User: The target is a MarR family transcriptional regulator from Actinomycetes.

Target sequence: MGIVTALVRSTFLVNAVYSESAREHGITMPQGQLLCVLMGRPYGMTELGAVLRLAKSSLTGLVDRTERNGLVRREPDPRDTRAVLVALTPEGKRLAGEFYAETCRRIEQLPAGLDAADRDRLADLLGRVVTDNEVPPVFLDR

Starting minibinder: SSYREDLRELEAFLQEELPIAQAKVKSSRGKLKEAQTALAQAKKDGDKKKAKKFLKDADYFQTLLEEHQDQEALTKSMIAAVQAA

All structures and binding effects discussed here are computed, not measured.

What does the binder mutant E9D+F13Y do?

Model: Binder Glu9 rests against target Met1 and Thr5, and Phe13 against target Arg9 and Phe12. The pair is predicted to impair binding. Tyr13 keeps both partners, but Asp9 only grazes Thr5, so lost reach may contribute.

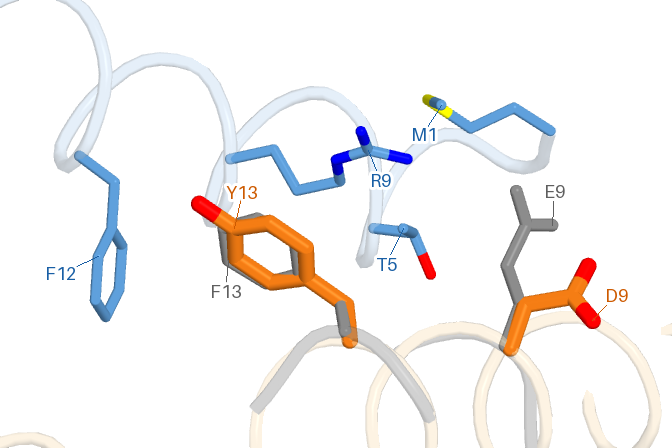
E9D+F13Y beside target Met1, Thr5, Arg9 and Phe12, with old side chains gray, new ones orange and target residues blue. Throughout, dashed lines are the polar contacts of just the one model drawn; the text follows the consensus of the predictions, so the two can differ.

User: What about F13E+E67V?

Model: Phe13 meets target Arg9 and Phe12; Glu67 hydrogen-bonds to target Ser19 and the Met29 backbone, and touches Pro30. The predicted effect is strongly negative. No reliable pose emerges, plausibly because an aromatic ring and a hydrogen-bonding carboxylate are lost together.

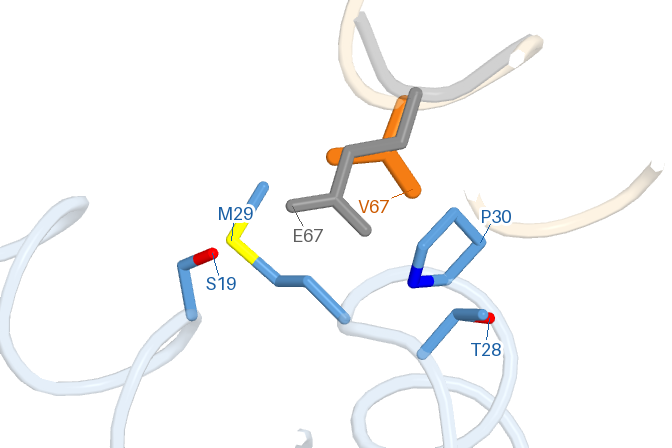
E67V overlaid on the incumbent's pose, near target Ser19, Met29 and Pro30.

User: And L55A+T63M?

Model: Leu55 brushes target Arg68; Thr63 contacts target Thr28, Pro30 and Gln31 and hydrogen-bonds to Arg65. This mutant is predicted to be neutral, so the incumbent stays. Ala55 makes no lasting contact and binder Asp59 stops packing against Arg65, but Met63 lies against Gln31 and Arg65, perhaps compensating.

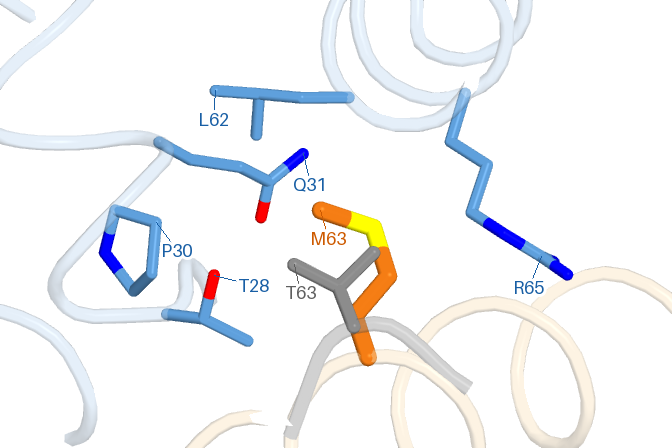
T63M among target Thr28, Pro30, Gln31 and Arg65.

User: How does L10A+E17Q fare?

Model: Leu10 touches target Thr5 and Val8, with a backbone hydrogen bond to Thr5; Glu17 touches target Phe12. The pair is predicted to improve binding and becomes the incumbent. Ala10 keeps Thr5 and Gln17 keeps Phe12. Binder Leu7 gains target Val4, and binder Phe13 and Leu14 gain Val8, although a Met1 contact and a Gly2 hydrogen bond with the target disappear. The smaller alanine may let the first helix settle closer.

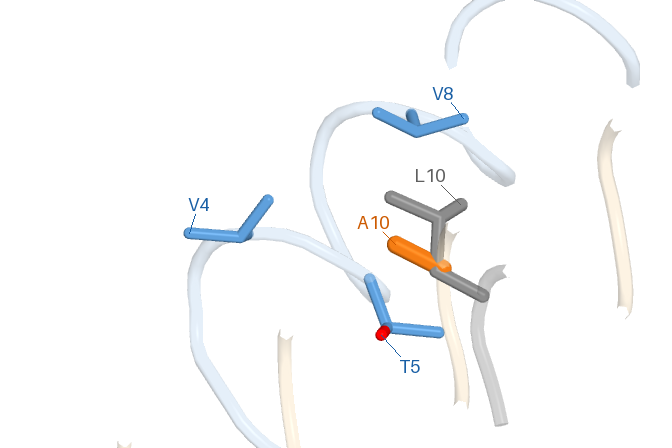
L10A beside target Val4, Thr5 and Val8.

User: What happens with D6E+D70N?

Model: Asp6 hydrogen-bonds to the target backbone at Ile3, Val4 and Thr5, and to Thr5's side chain; binder Asp70 has no stable partner. The mutant is predicted to be strongly deleterious. Glu6 loses the bonds to Val4 and Thr5's side chain, binder Leu7 and Ala10 lose packing, and Asn70 stays unengaged. Glutamate is probably too long to cap this target helix neatly.

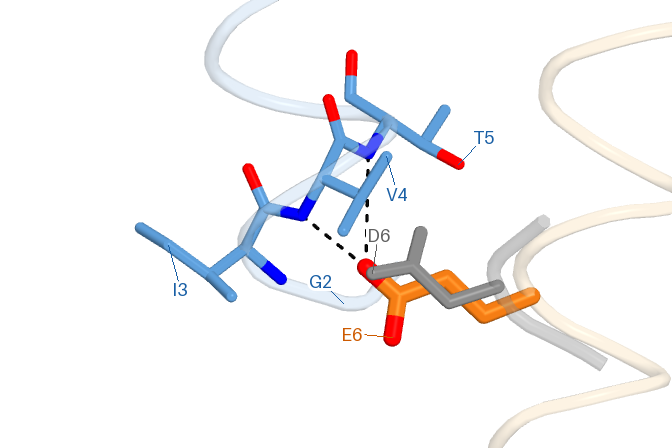
D6E beside target Gly2, Ile3, Val4 and Thr5.

User: And T63S+Q71F?

Model: Thr63 contacts target Thr28, Pro30, Gln31 and Arg65, while Gln71 skims target Met29. The predicted effect is positive, and both edits join the incumbent. Ser63 keeps only Thr28 and the Arg65 hydrogen bond. Phe71 settles against target Phe12 and Asn15, and binder Met78 gains target Thr11. New aromatic packing is a plausible cause, though neither edit is tested alone.

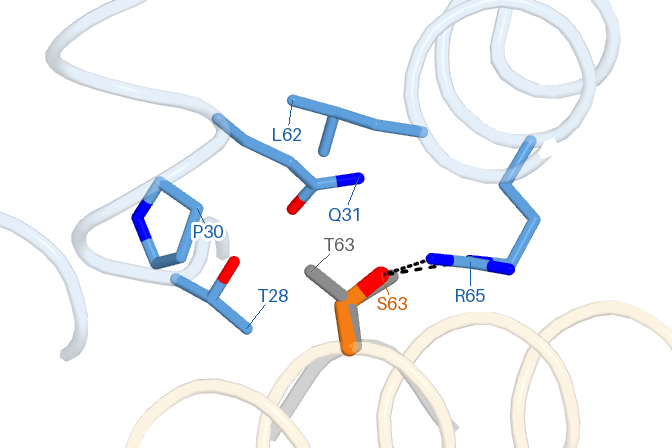
T63S among target Thr28, Pro30, Gln31 and Arg65.

User: What about D6E+F13Y?

Model: Asp6 caps the target's first helix, and Phe13 covers target Val8, Arg9 and Phe12. These edits are predicted to impair binding severely. Tyr13 retains its partners, but Glu6 merely touches target Gly2, and binder Leu7 leaves target Val4. The lost capping bonds are the likely problem.

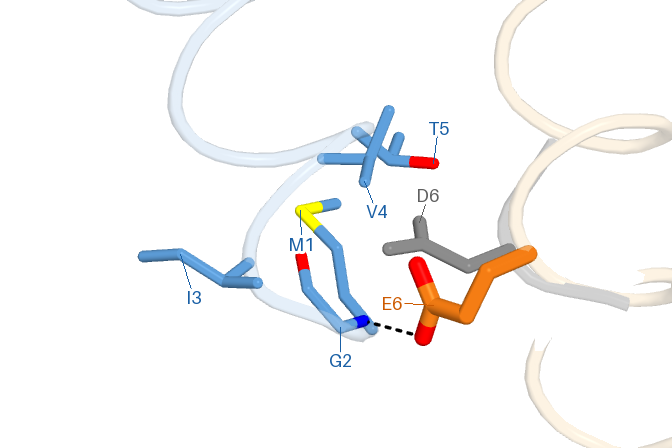
D6E beside target Met1 through Thr5.

User: What does E9I+D59L do?

Model: Glu9 touches target Thr5; Asp59 lies against target Arg65 and forms a salt bridge with Arg68. The predicted effect is strongly negative. Ile9 keeps Thr5, and binder Asp6 regains its bond to target Gly2. Leu59 touches Arg68 but cannot pair with its charge, which may explain the loss.

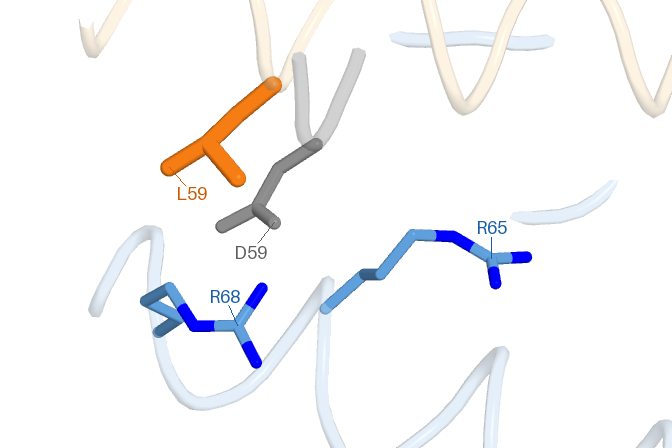
D59L beside target Arg65 and Arg68.

User: And K56H+H68W?

Model: Lys56 grazes target Asn69, and binder His68 has no persistent contact. The pair is predicted to be deleterious. His56 still grazes Asn69, Trp68 brushes target Ser19, and binder Met78 loses target Thr11. These small shifts do not clearly explain the result.

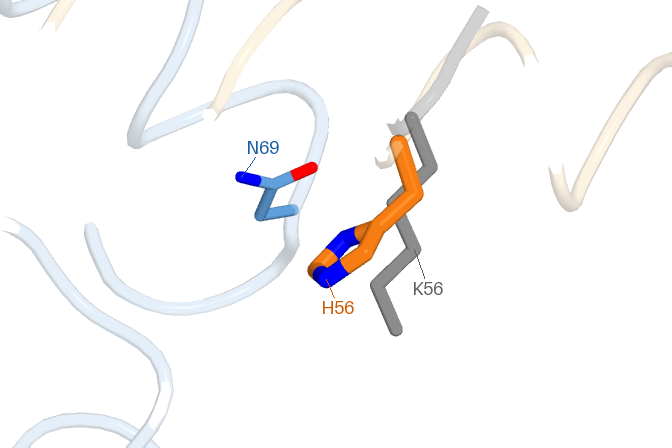
K56H beside target Asn69.

User: How about Y3F+E9Q?

Model: Tyr3 just reaches target Val4, and Glu9 rests on target Thr5. The predicted effect is neutral, leaving the incumbent in place. Both contacts persist, suggesting that neither the hydroxyl nor the charge matters much.

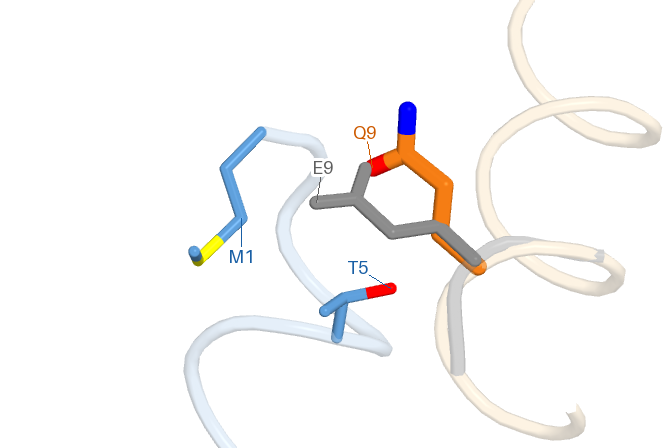
E9Q beside target Met1 and Thr5.

User: What happens with L64Y+F71N?

Model: Leu64 sits against target Thr28, and Phe71 against target Phe12 and Asn15. This mutant is predicted to impair binding. Tyr64 hardly meets Thr28, Asn71 disengages, and binder Met78 loses target Thr11, so reduced packing is the likely cost.

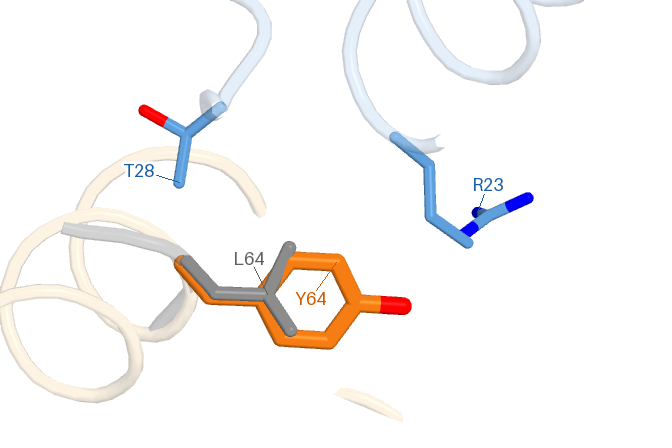
L64Y beside target Arg23 and Thr28.

User: And F13L+F71L?

Model: Both rings contact target Phe12; Phe13 also meets target Val8 and Arg9, and Phe71 target Asn15. The pair is predicted to be highly deleterious. Leu13 loses Phe12, Leu71 loses Asn15, and binder Met78 shifts from target Thr11 to Phe12. Leucine is hydrophobic too, but apparently cannot cover the same surface.

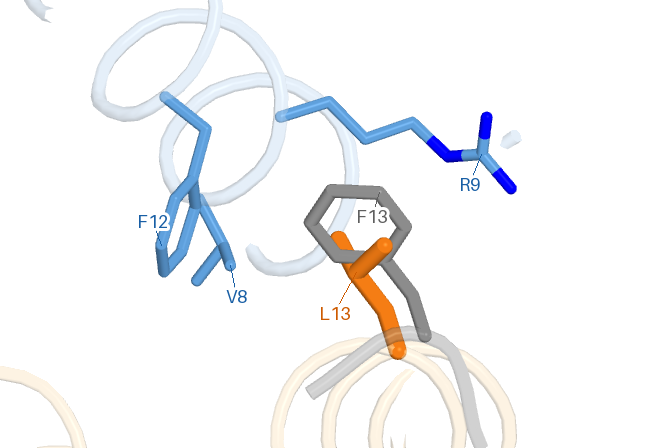
F13L beside target Val8, Arg9 and Phe12.

User: What about E66D+M78R?

Model: Glu66 forms a salt bridge with target Arg65, and Met78 touches target Thr11. Here the predicted effect is negative. Asp66 preserves the bridge, while Arg78 finds no lasting partner. Its charge may suit this largely nonpolar patch poorly.

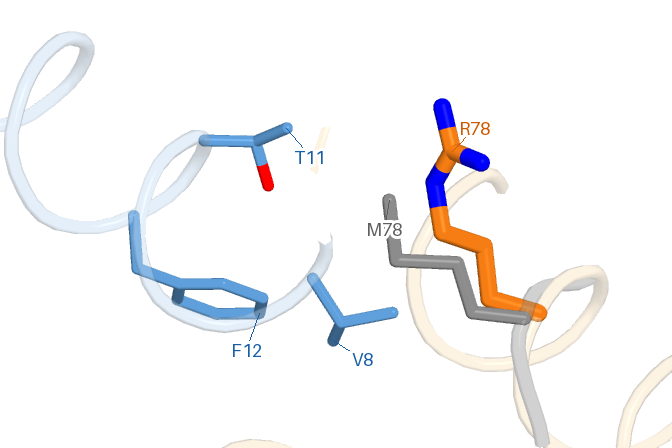
M78R near target Val8, Thr11 and Phe12.

User: How does L14H+E67K fare?

Model: Leu14 contacts target Val8 and Phe12; Glu67 hydrogen-bonds to target Ser19 and the Met29 backbone. The mutant is predicted to impair binding greatly. Its placement is uncertain, but histidine adds polarity at a hydrophobic patch and lysine cannot accept hydrogen bonds, so either could be responsible.

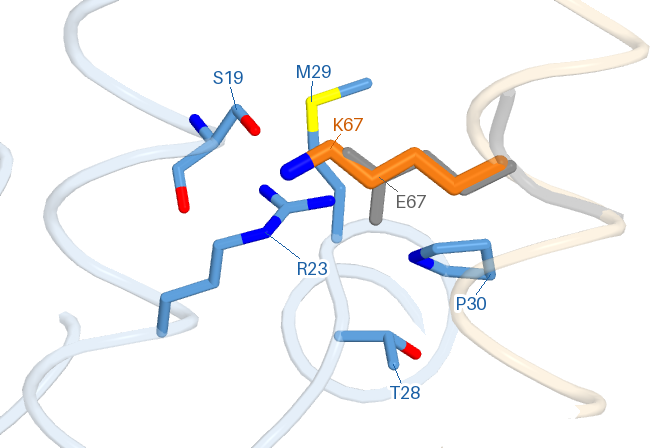
E67K overlaid on the incumbent's pose, near target Ser19, Arg23 and Met29.

User: And F13I+D59E?

Model: Phe13 covers target Val8, Arg9 and Phe12, and Asp59 engages target Arg65 and Arg68. The predicted effect is sharply negative. There is no dependable pose to inspect. Since Glu59 retains the charge, the missing ring is the likelier cause, though the longer acid could matter.

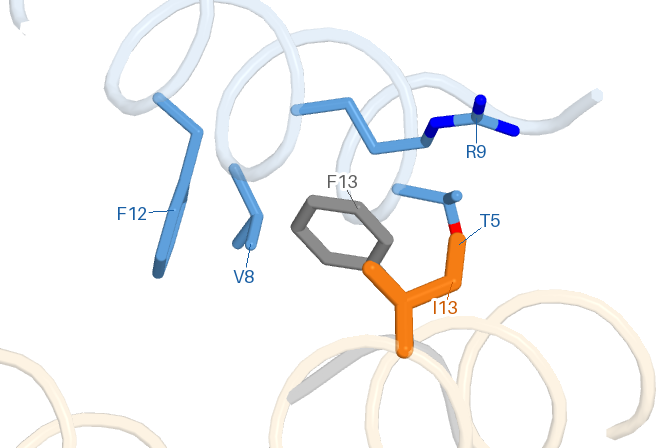
F13I overlaid on the incumbent's pose, near target Val8, Arg9 and Phe12.

User: What does E67L+F71L do?

Model: Glu67 bonds to target Ser19 and Met29, while Phe71 meets target Phe12 and Asn15. Together the edits are predicted to be strongly deleterious. The binder cannot be placed reliably. Leucine's side chain cannot make Glu67's hydrogen bonds, and losing the ring may add to the damage.

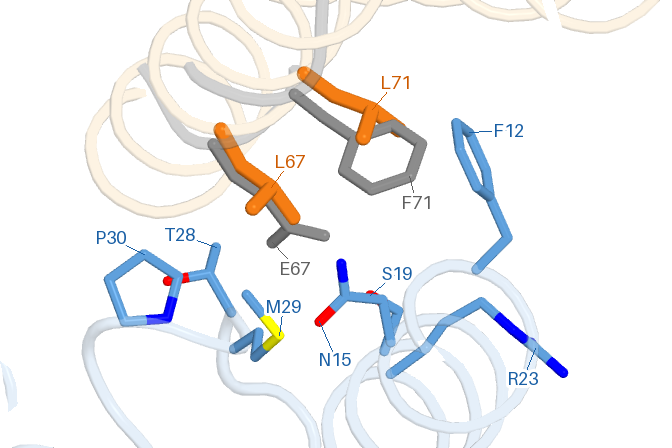
E67L+F71L near target Phe12, Asn15, Ser19 and Met29.

User: What about Q17E+M78S?

Model: Gln17 touches target Phe12, and Met78 target Thr11. This mutant is predicted to be neutral and is not kept. Glu17 holds Phe12 while Ser78 loses contact, suggesting that Met78's packing is dispensable. It also hints that L10A mattered more than E17Q earlier.

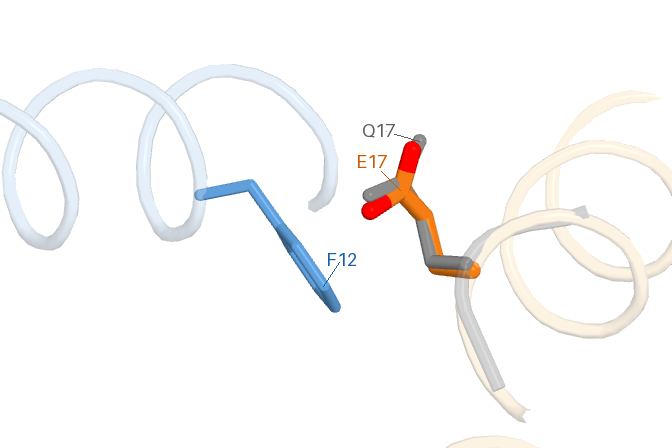
Q17E beside target Phe12.

User: Which design is best overall, and what does this target want?

Model: The incumbent, carrying L10A+E17Q+T63S+Q71F, is predicted to bind better than the start, with a confidently modelled interface.

Final sequence: SSYREDLREAEAFLQEQLPIAQAKVKSSRGKLKEAQTALAQAKKDGDKKKAKKFLKDADYFQSLLEEHQDFEALTKSMIAAVQAA

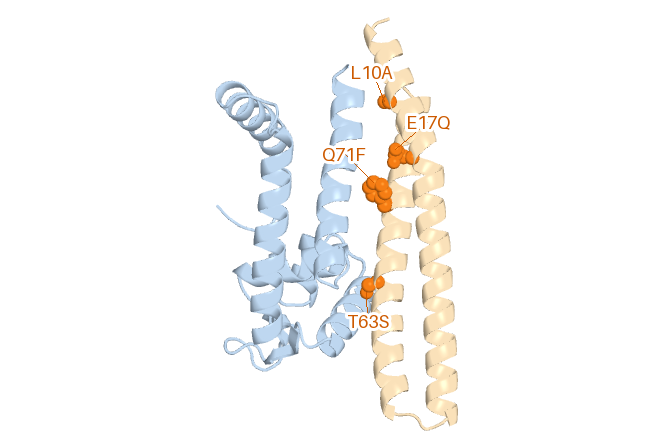
The final complex, with the target pale blue, the binder pale orange and side chains differing from the start as orange spheres.

Because the edits come in pairs, individual preferences are inferred. On the binder's first helix, the predictions favor a short acid, Asp6, to cap the target helix at Ile3 to Thr5, and a small residue at position 10. Around target Val8 and Phe12 they favor binder Phe13 and Leu14, with Phe71 from the second helix also meeting Phe12.

Elsewhere on that second helix, they favor Glu67 accepting hydrogen bonds from target Ser19 and Met29, and Leu64 against target Thr28. Binder Asp59, Ser63 and Glu66 supply the acids and small hydroxyl group that suit target Arg65 and Arg68. Binder positions 3, 17 and 55 appear more tolerant.

The predictions argue against lengthening binder Asp6, removing the acids at 59 or 67, replacing the rings at 13 or 71 with smaller side chains, or placing arginine at 78.